# A nanobody along the edge of a Bacillus helix-turn-helix protein

Where a strand gives way to a helix, one isoleucine of the target offers a binder both a backbone to hydrogen-bond with and a greasy side chain to lean on. The target is a helix-turn-helix domain-containing protein from Bacillus, and the binder is a 121-residue nanobody. All structures and binding outcomes here are computed predictions, not assay results.

Target sequence: MSNAEGLRVLVDIDDLPTHQQIRVKRVAEGLTQTHLVELLGLPNVPFLSYIETGAKPIPKWLETGMKRYLYEEVYKDGQLQKNVD

Starting nanobody: EVQLVESGGGLVQPGGSLTLSCAASGSIADANVMAWYRQAPGKKRELVAGINSLGLLNYMDSVKGRFTISRDNAKNSVYLQMNSLRAEDTAVYYCTATFLLRRPRRVVLYWGQGTLVTVSS

The two are predicted to dock like this:
Amino acid sequence: MSNAEGLRVLVDIDDLPTHQQIRVKRVAEGLTQTHLVELLGLPNVPFLSYIETGAKPIPKWLETGMKRYLYEEVYKDGQLQKNVD
Amino acid sequence: EVQLVESGGGLVQPGGSLTLSCAASGSIADANVMAWYRQAPGKKRELVAGINSLGLLNYMDSVKGRFTISRDNAKNSVYLQMNSLRAEDTAVYYCTATFLLRRPRRVVLYWGQGTLVTVSS
């Protein structure tokens, strides 16, 4: 048997701190920072970048929208997938 | 599940060119990211080039301008065009596919078996 299946690496998003969950989910969905800024109505890319690195906390006004993004929404090709639970 | 098979590796002189191919047995149209990694003996595996589902490209600095990743969902394949090859490009090159799963929320990375590229005079 060849090693055709390769090494599988699993990252459980729920095990990560929130700022890393945002970045990991965004990257895994294939979204750019610019796209996520537009999707969430954020001020600009540097704002998102500071949140993703953990350099600044998620401000209170963004908490609800960010929780929706993290736990309720799934995007592919920049489009919200309608068949998510 | 996805199985990835790389081909096109071989021996090439410095300054030469080589095209790596990655054939998938499952649909890569559903993959969030396709990428090439490489590992030289005694070194850590490193990301060489990636392409996401939107066509956004990411290259490591040392290969920018020399390597080009491309993705053909109709042929279920990913390619790495390598030009102006250098001795430091000698490595085993691995094709990868990244998927975001929903229950549990999990990122899965599939890897191929690798193809050897040797750049030598």

Numbering runs sequentially along each chain, without an antibody scheme. In the starting model, the nanobody's third binding loop, CDR3, lies alongside a target strand, pairing backbones with Val9, Val11 and that isoleucine, Ile13. CDR1 reaches target Lys76, and CDR2 meets target Gly30. Mutations are always in the nanobody, and each mutant is built on and compared with the template, the best design so far.

## The CDR3 strand and its approach

Val107Trp is predicted to weaken binding greatly. Val107 in CDR3 pairs its backbone with target Val11 and rests its side chain against target Ile13 and Ala28. With tryptophan, the model finds no reliable pose. The large indole probably cannot fit between strand and helix while the backbones stay paired.

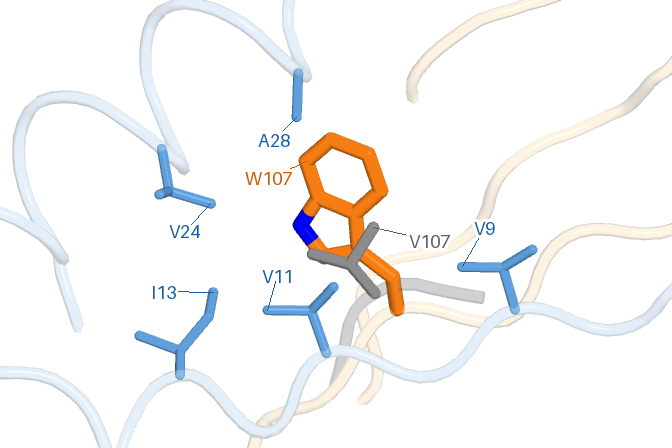
Val107Trp near target Val11, Ile13 and Ala28, with the old side chain gray, the new one orange and target residues blue. These views use one predicted model apiece and draw its polar contacts as dashes; the description keeps to bonds found in a majority of the models.

Once Asn32Met + Val107Trp is made, the binder is expected to grip far more loosely than the template. Asn32 in CDR1 only grazes target Ala28 and Glu29. A flexible, hydrophobic methionine there fails to rescue the tryptophan, and the complex remains uncertain.

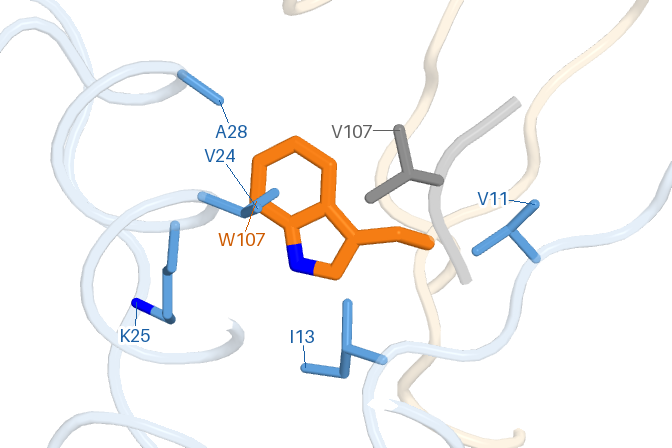
Val107Trp with target Val11, Ile13, Val24, Lys25 and Ala28.

Set against the template, Leu100Asp + Arg102Tyr + Leu109Phe shows inferior predicted binding. In the template's CDR3, Leu100 lies on target Lys25 and Glu29, Arg102 forms a salt bridge with target Asp85, and Leu109 pairs backbones with target Val9. The mutant cannot be placed with confidence. An acid beside Glu29 and the loss of a positive charge near Asp85 are both plausible costs.

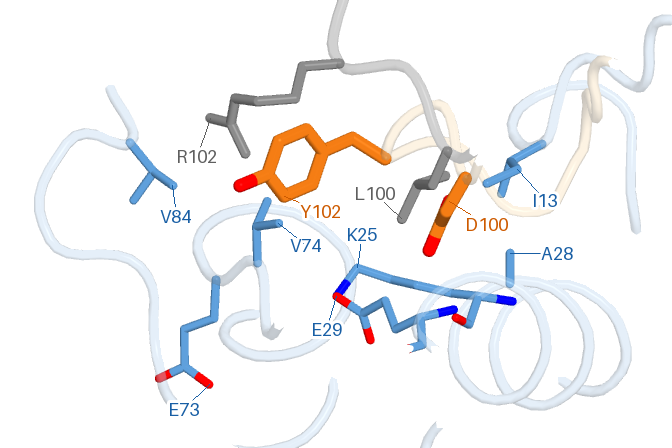
Arg102Tyr and Leu100Asp laid onto the template's pose, near target Lys25, Glu29, Val74 and Val84.

There is reason to expect that Pro104Lys + Arg105Thr makes binding much weaker. Pro104 merely brushes target Asp12, but Arg105 is deeply engaged with the target: it pairs backbones with Ile13, forms a salt bridge with Asp14, lies against Tyr71, and hydrogen-bonds to Gln21 and the backbone of Leu70. No dependable pose emerges for the mutant. Short, neutral threonine probably cannot replace that side chain, and losing proline may also loosen the loop.

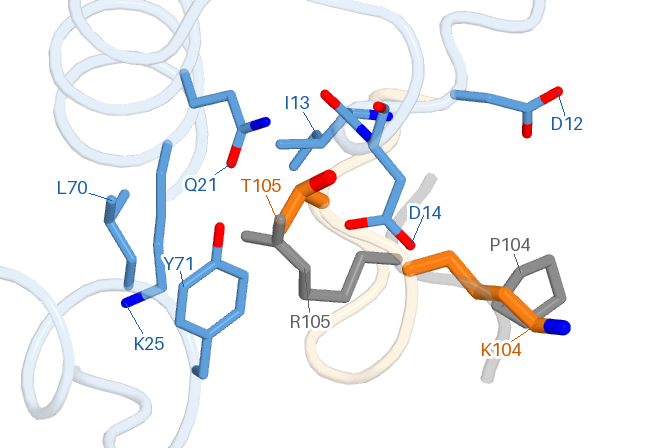
Arg105Thr and Pro104Lys laid onto the template's pose, near target Asp12, Asp14, Gln21 and Tyr71.

## CDR1, CDR2 and the neighboring CDR3 contacts

For Asn52Tyr + Leu54Asn + Val108Tyr, predicted binding moves sharply downward. In CDR2, Asn52 hydrogen-bonds to the backbone of target Gly30, while Leu54 skims target His35, Asp77 and Gly78. Val108 in CDR3 sits against target Arg8 and Leu10. Either new tyrosine might crowd its site, but without a trustworthy pose the cause stays open.

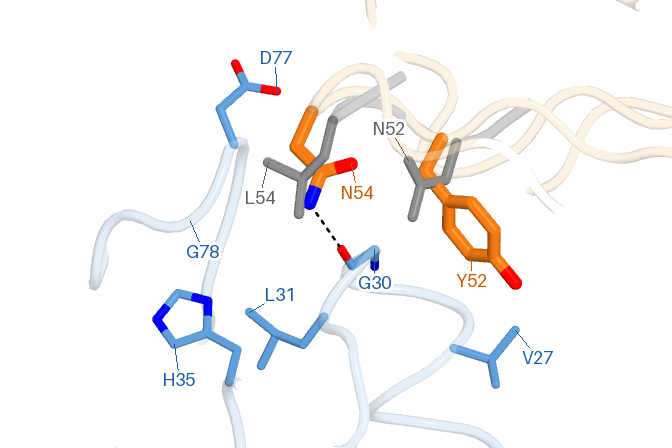
Leu54Asn and Asn52Tyr with target Gly30, His35, Asp77 and Gly78.

The computed verdict on Asn32His is an impaired binder. The asparagine has only glancing contact with target Ala28 and Glu29, yet swapping it for histidine leaves the binding geometry unsettled. Such light contacts do not explain the loss.

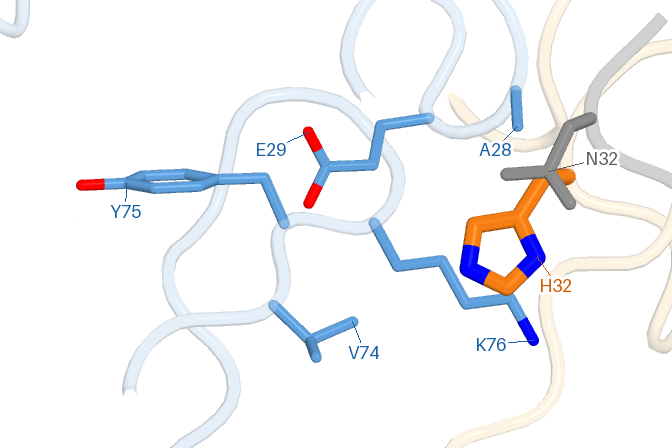
Asn32His with target Ala28, Glu29, Val74, Tyr75 and Lys76.

Asn52Asp + Leu100Gln + Leu109Phe weakens modelled binding, and no clear pose results. Aspartate lacks the amide that Asn52 can use to donate a hydrogen bond to target Gly30, and glutamine offers less hydrophobic surface to target Lys25 and Glu29. Either could matter. Phenylalanine could in principle keep the backbone bond to target Val9, but its own effect is not isolated.

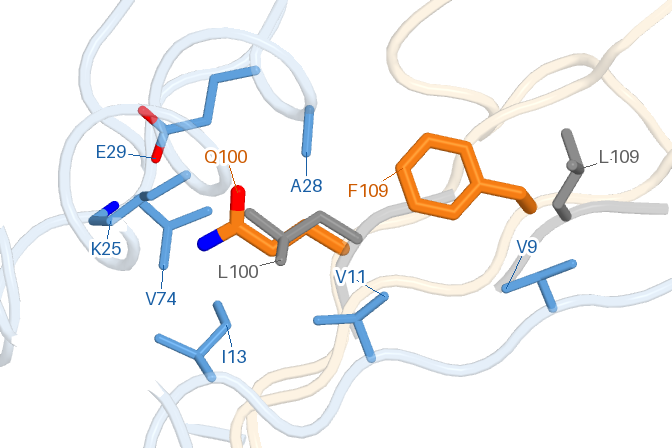
Leu109Phe and Leu100Gln with target Val9, Val11, Lys25 and Glu29.

Once Asp30Thr is made, the binder is predicted to grip more tightly, and this mutant becomes the template. Asp30 in CDR1 forms a salt bridge with target Lys76, whereas threonine makes no lasting contact, so the contacts do not explain the gain. An exposed salt bridge can be worth little, because both charges are already well served by water, and threonine may suit the loop better.

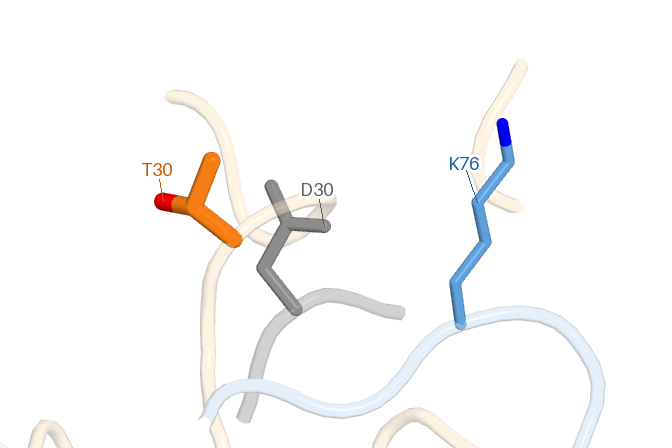
Asp30Thr with target Lys76.

Compared with the new template, Leu54Trp + Val107Leu is computed to be far inferior. Leu54 now rests on target Tyr75 and Gly78, and Val107 still sits against target Ile13 and Ala28. The mutant has no convincing bound arrangement. Both mutations add bulk at occupied sites, and leucine also gives up the beta branching that suits valine to a strand, so either may be responsible.

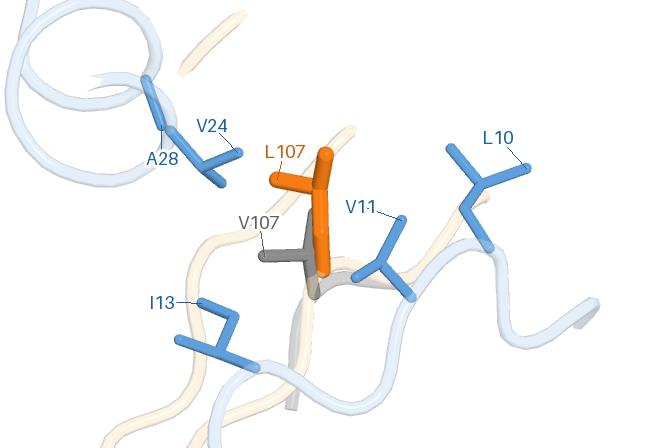
Val107Leu with target Val11, Ile13, Val24 and Ala28.

Ser53Asp + Asn58Gln is expected to make binding stronger, and both mutations are carried forward. Neither original CDR2 residue holds a steady contact, nor does the new Asp53. Gln58, however, settles against target Thr32, while Leu54 loses its contact with target Tyr75. Glutamine's extra reach is a plausible benefit, though an indirect contribution from Asp53 cannot be excluded.

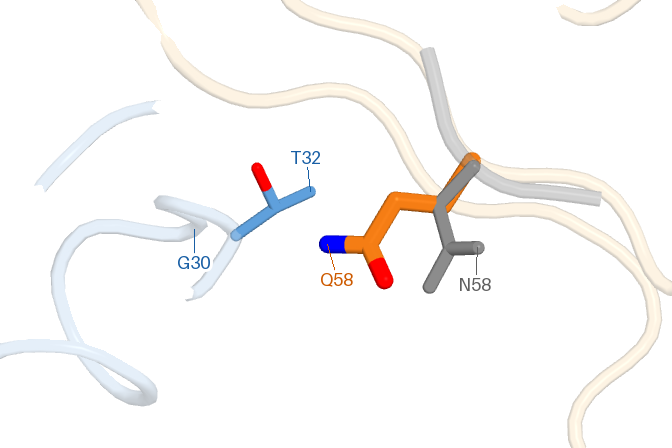
Asn58Gln with target Gly30 and Thr32.

With Asn32Ile + Asp53Glu + Leu56Met, predicted binding falls steeply. In the template, Asn32 lightly touches target Ala28 and Glu29, Asp53 has no regular partner, and Leu56 in CDR2 leans on target His35. The mutant's placement is unreliable. A branched hydrophobe near Glu29 or altered packing on His35 might contribute.

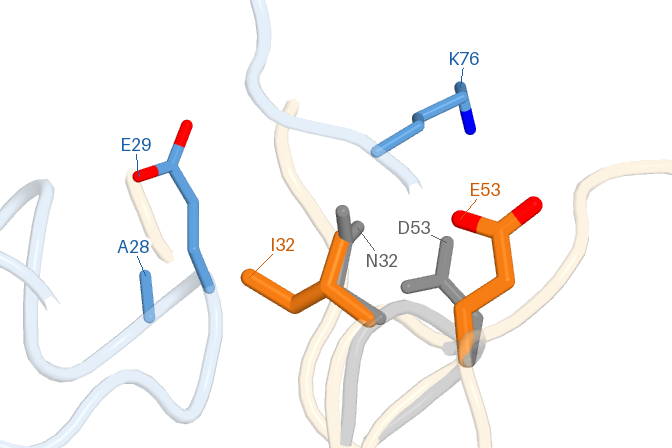
Asn32Ile and Asp53Glu laid onto the template's pose, near target Ala28, Glu29 and Lys76.

## Both faces of CDR3 and the CDR2 rim

The prediction for Leu100Tyr + Arg105Asn is a severely impaired binder, with no well-defined pose. Asparagine can hydrogen-bond, but it lacks the charge to pair with target Asp14 and probably the length to reach target Gln21 and Leu70. That echoes the threonine mutant, although the bulky tyrosine beside target Lys25 and Glu29 may share the blame.

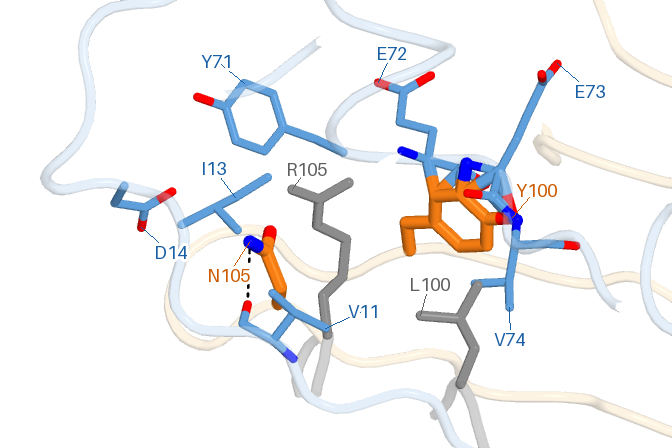
Arg105Asn and Leu100Tyr with target Ile13, Asp14, Tyr71 and Val74.

Arg106Gln + Val107Phe is predicted to weaken binding. Gln106 trades arginine's salt bridge with target Asp12 for a hydrogen bond and rests against target Leu10. Phe107 keeps the backbone bond to target Val11 and extends its packing to Val11 and Val24, while the binder's Leu100 picks up target Ala28. More contact need not mean a better fit: the ring may strain the site, or the lost charge may cost something here.

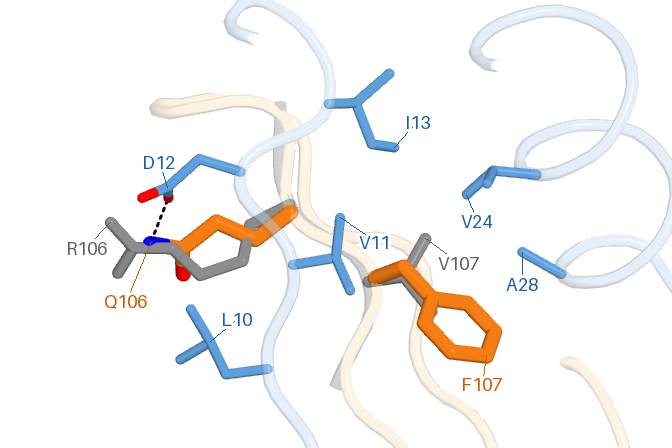
Val107Phe and Arg106Gln with target Leu10, Val11, Asp12, Ile13, Val24 and Ala28.

With Arg102Phe + Arg106Trp + Val108Trp, the modelled grip is far looser than the template's. Arg102 at this stage only skims target Asn83 and Asp85, Arg106 pairs with target Asp12, and Val108 lies on target Arg8 and Leu10. The mutant docks in no reliable way. These aromatic rings may be too bulky together, and they remove positive charge facing an acidic surface.

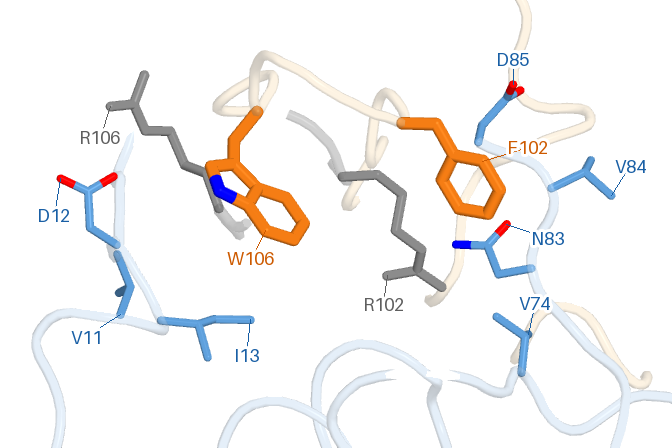
Arg102Phe and Arg106Trp laid onto the template's pose, near target Asp12, Asn83 and Asp85.

Measured against the template in the model, Leu56Asn + Arg106Asp + Tyr110Trp has much poorer predicted binding, and its pose is uncertain. Asp106 would put a negative charge beside target Asp12, probably turning attraction into repulsion. The other mutations could disturb the packing of Leu56 on target His35 and of Tyr110 on target Arg8.

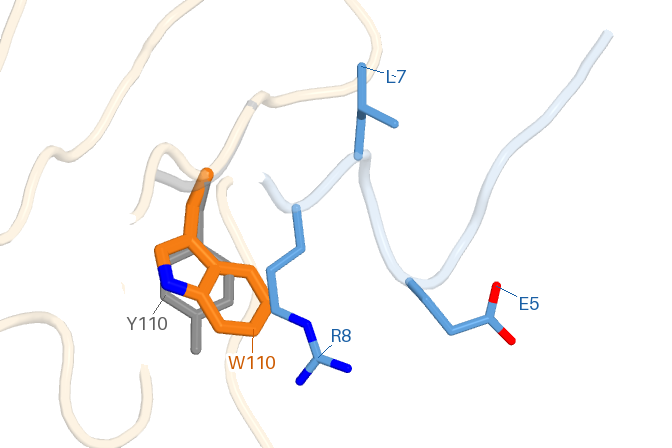
Tyr110Trp laid onto the template's pose, near target Glu5, Leu7 and Arg8.

There is reason to expect that Leu54Glu + Arg106Gln + Leu109Tyr makes binding stronger, and all three join the template. Where Leu54 has no stable contact, Glu54 lies along target Tyr75 and Lys76 and hydrogen-bonds to the backbone of target Asp77, despite that residue's like charge. Tyr109 keeps the backbone bond to target Val9 and adds packing on Val9 and Val11. Gln106 gives up the salt bridge to target Asp12 and touches Leu10.

Elsewhere, Gln58 takes over from Asn52 in bonding to the backbone of target Gly30, and Leu100 gains target Ala28. The new contacts at binder positions 54 and 109 plausibly outweigh the lost salt bridge, but no single mutation can claim the gain.

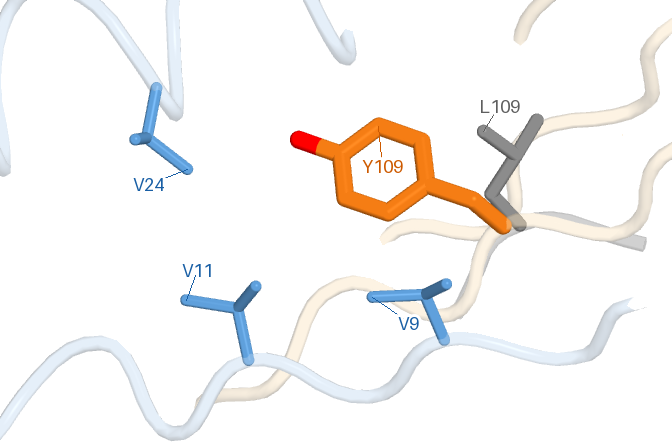
Leu109Tyr with target Val9, Val11 and Val24.

Arg102Ser sends predicted binding downward. In this template, the CDR3 arginine rests against Asn83 and Asp85 at the target's C-terminal end, while serine keeps no consistent contact. A long, positive side chain seems useful for reaching this tail, even without a steady salt bridge.

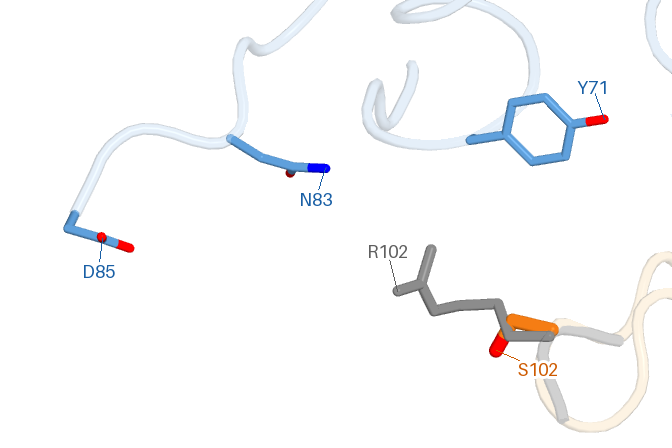
Arg102Ser with target Tyr71, Asn83 and Asp85.

The computed verdict on Glu54Met + Arg105Val + Tyr110Ile is a greatly impaired binder, lacking a credible pose. Valine cannot reproduce arginine's polar links to target Asp14, Gln21 and Leu70, which is a likely cause. Methionine is also a poor substitute in the hydrogen bond to target Asp77, and isoleucine removes the ring beside target Arg8.

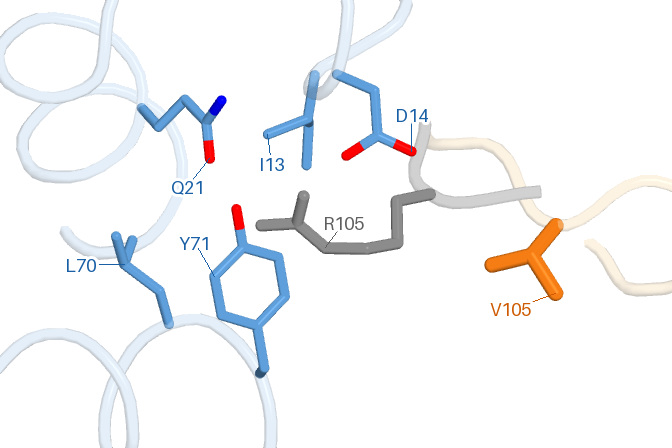
Arg105Val laid onto the template's pose, near target Ile13, Asp14, Gln21, Leu70 and Tyr71.

## The whole interface

The best design carries Asp30Thr + Ser53Asp + Leu54Glu + Asn58Gln + Arg106Gln + Leu109Tyr. Its interface is confidently modelled, and its predicted binding is far better than that of the starting nanobody.

Final nanobody: EVQLVESGGGLVQPGGSLTLSCAASGSIATANVMAWYRQAPGKKRELVAGINDEGLLQYMDSVKGRFTISRDNAKNSVYLQMNSLRAEDTAVYYCTATFLLRRPRQVVYYWGQGTLVTVSS

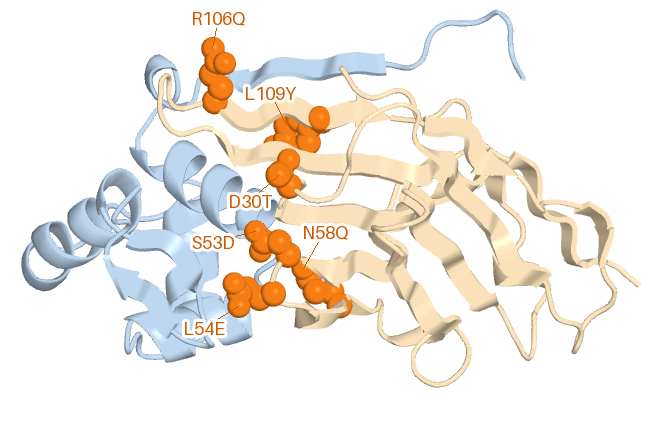
The final complex, with the target pale blue, the binder pale orange and side chains that differ from the start as orange spheres.

The predictions favor a binder that extends the target's strand, with the backbones of Arg105, Val107, Tyr109 and framework Trp111 bonded to target Ile13, Val11, Val9 and Leu7. They favor arginine at binder position 105, reaching target Asp14, Gln21, Leu70 and Tyr71. Every mutant that replaces it fares far worse, though always with other mutations present. At 107 they favor compact valine: tryptophan loses on its own, and leucine and phenylalanine lose in combinations.

Around that core, the favored binder keeps Leu100 against the target helix, a long Arg102 toward the tail, Val108 and Tyr110 over target Arg8, and a small Asn32 in CDR1. Neutral glutamine is acceptable at 106 in the company of Glu54 and Tyr109. In CDR2, the preferred combination uses polar Asn52, Glu54 and Gln58 to bond to the target's backbone, with Leu56 on target His35.

The predictions argue against extra bulk at binder position 107 and short side chains at 102 or 105. More tentatively, they discourage acids at 100 or 106, which face the target's own acids, and several large aromatics added to CDR3 at once.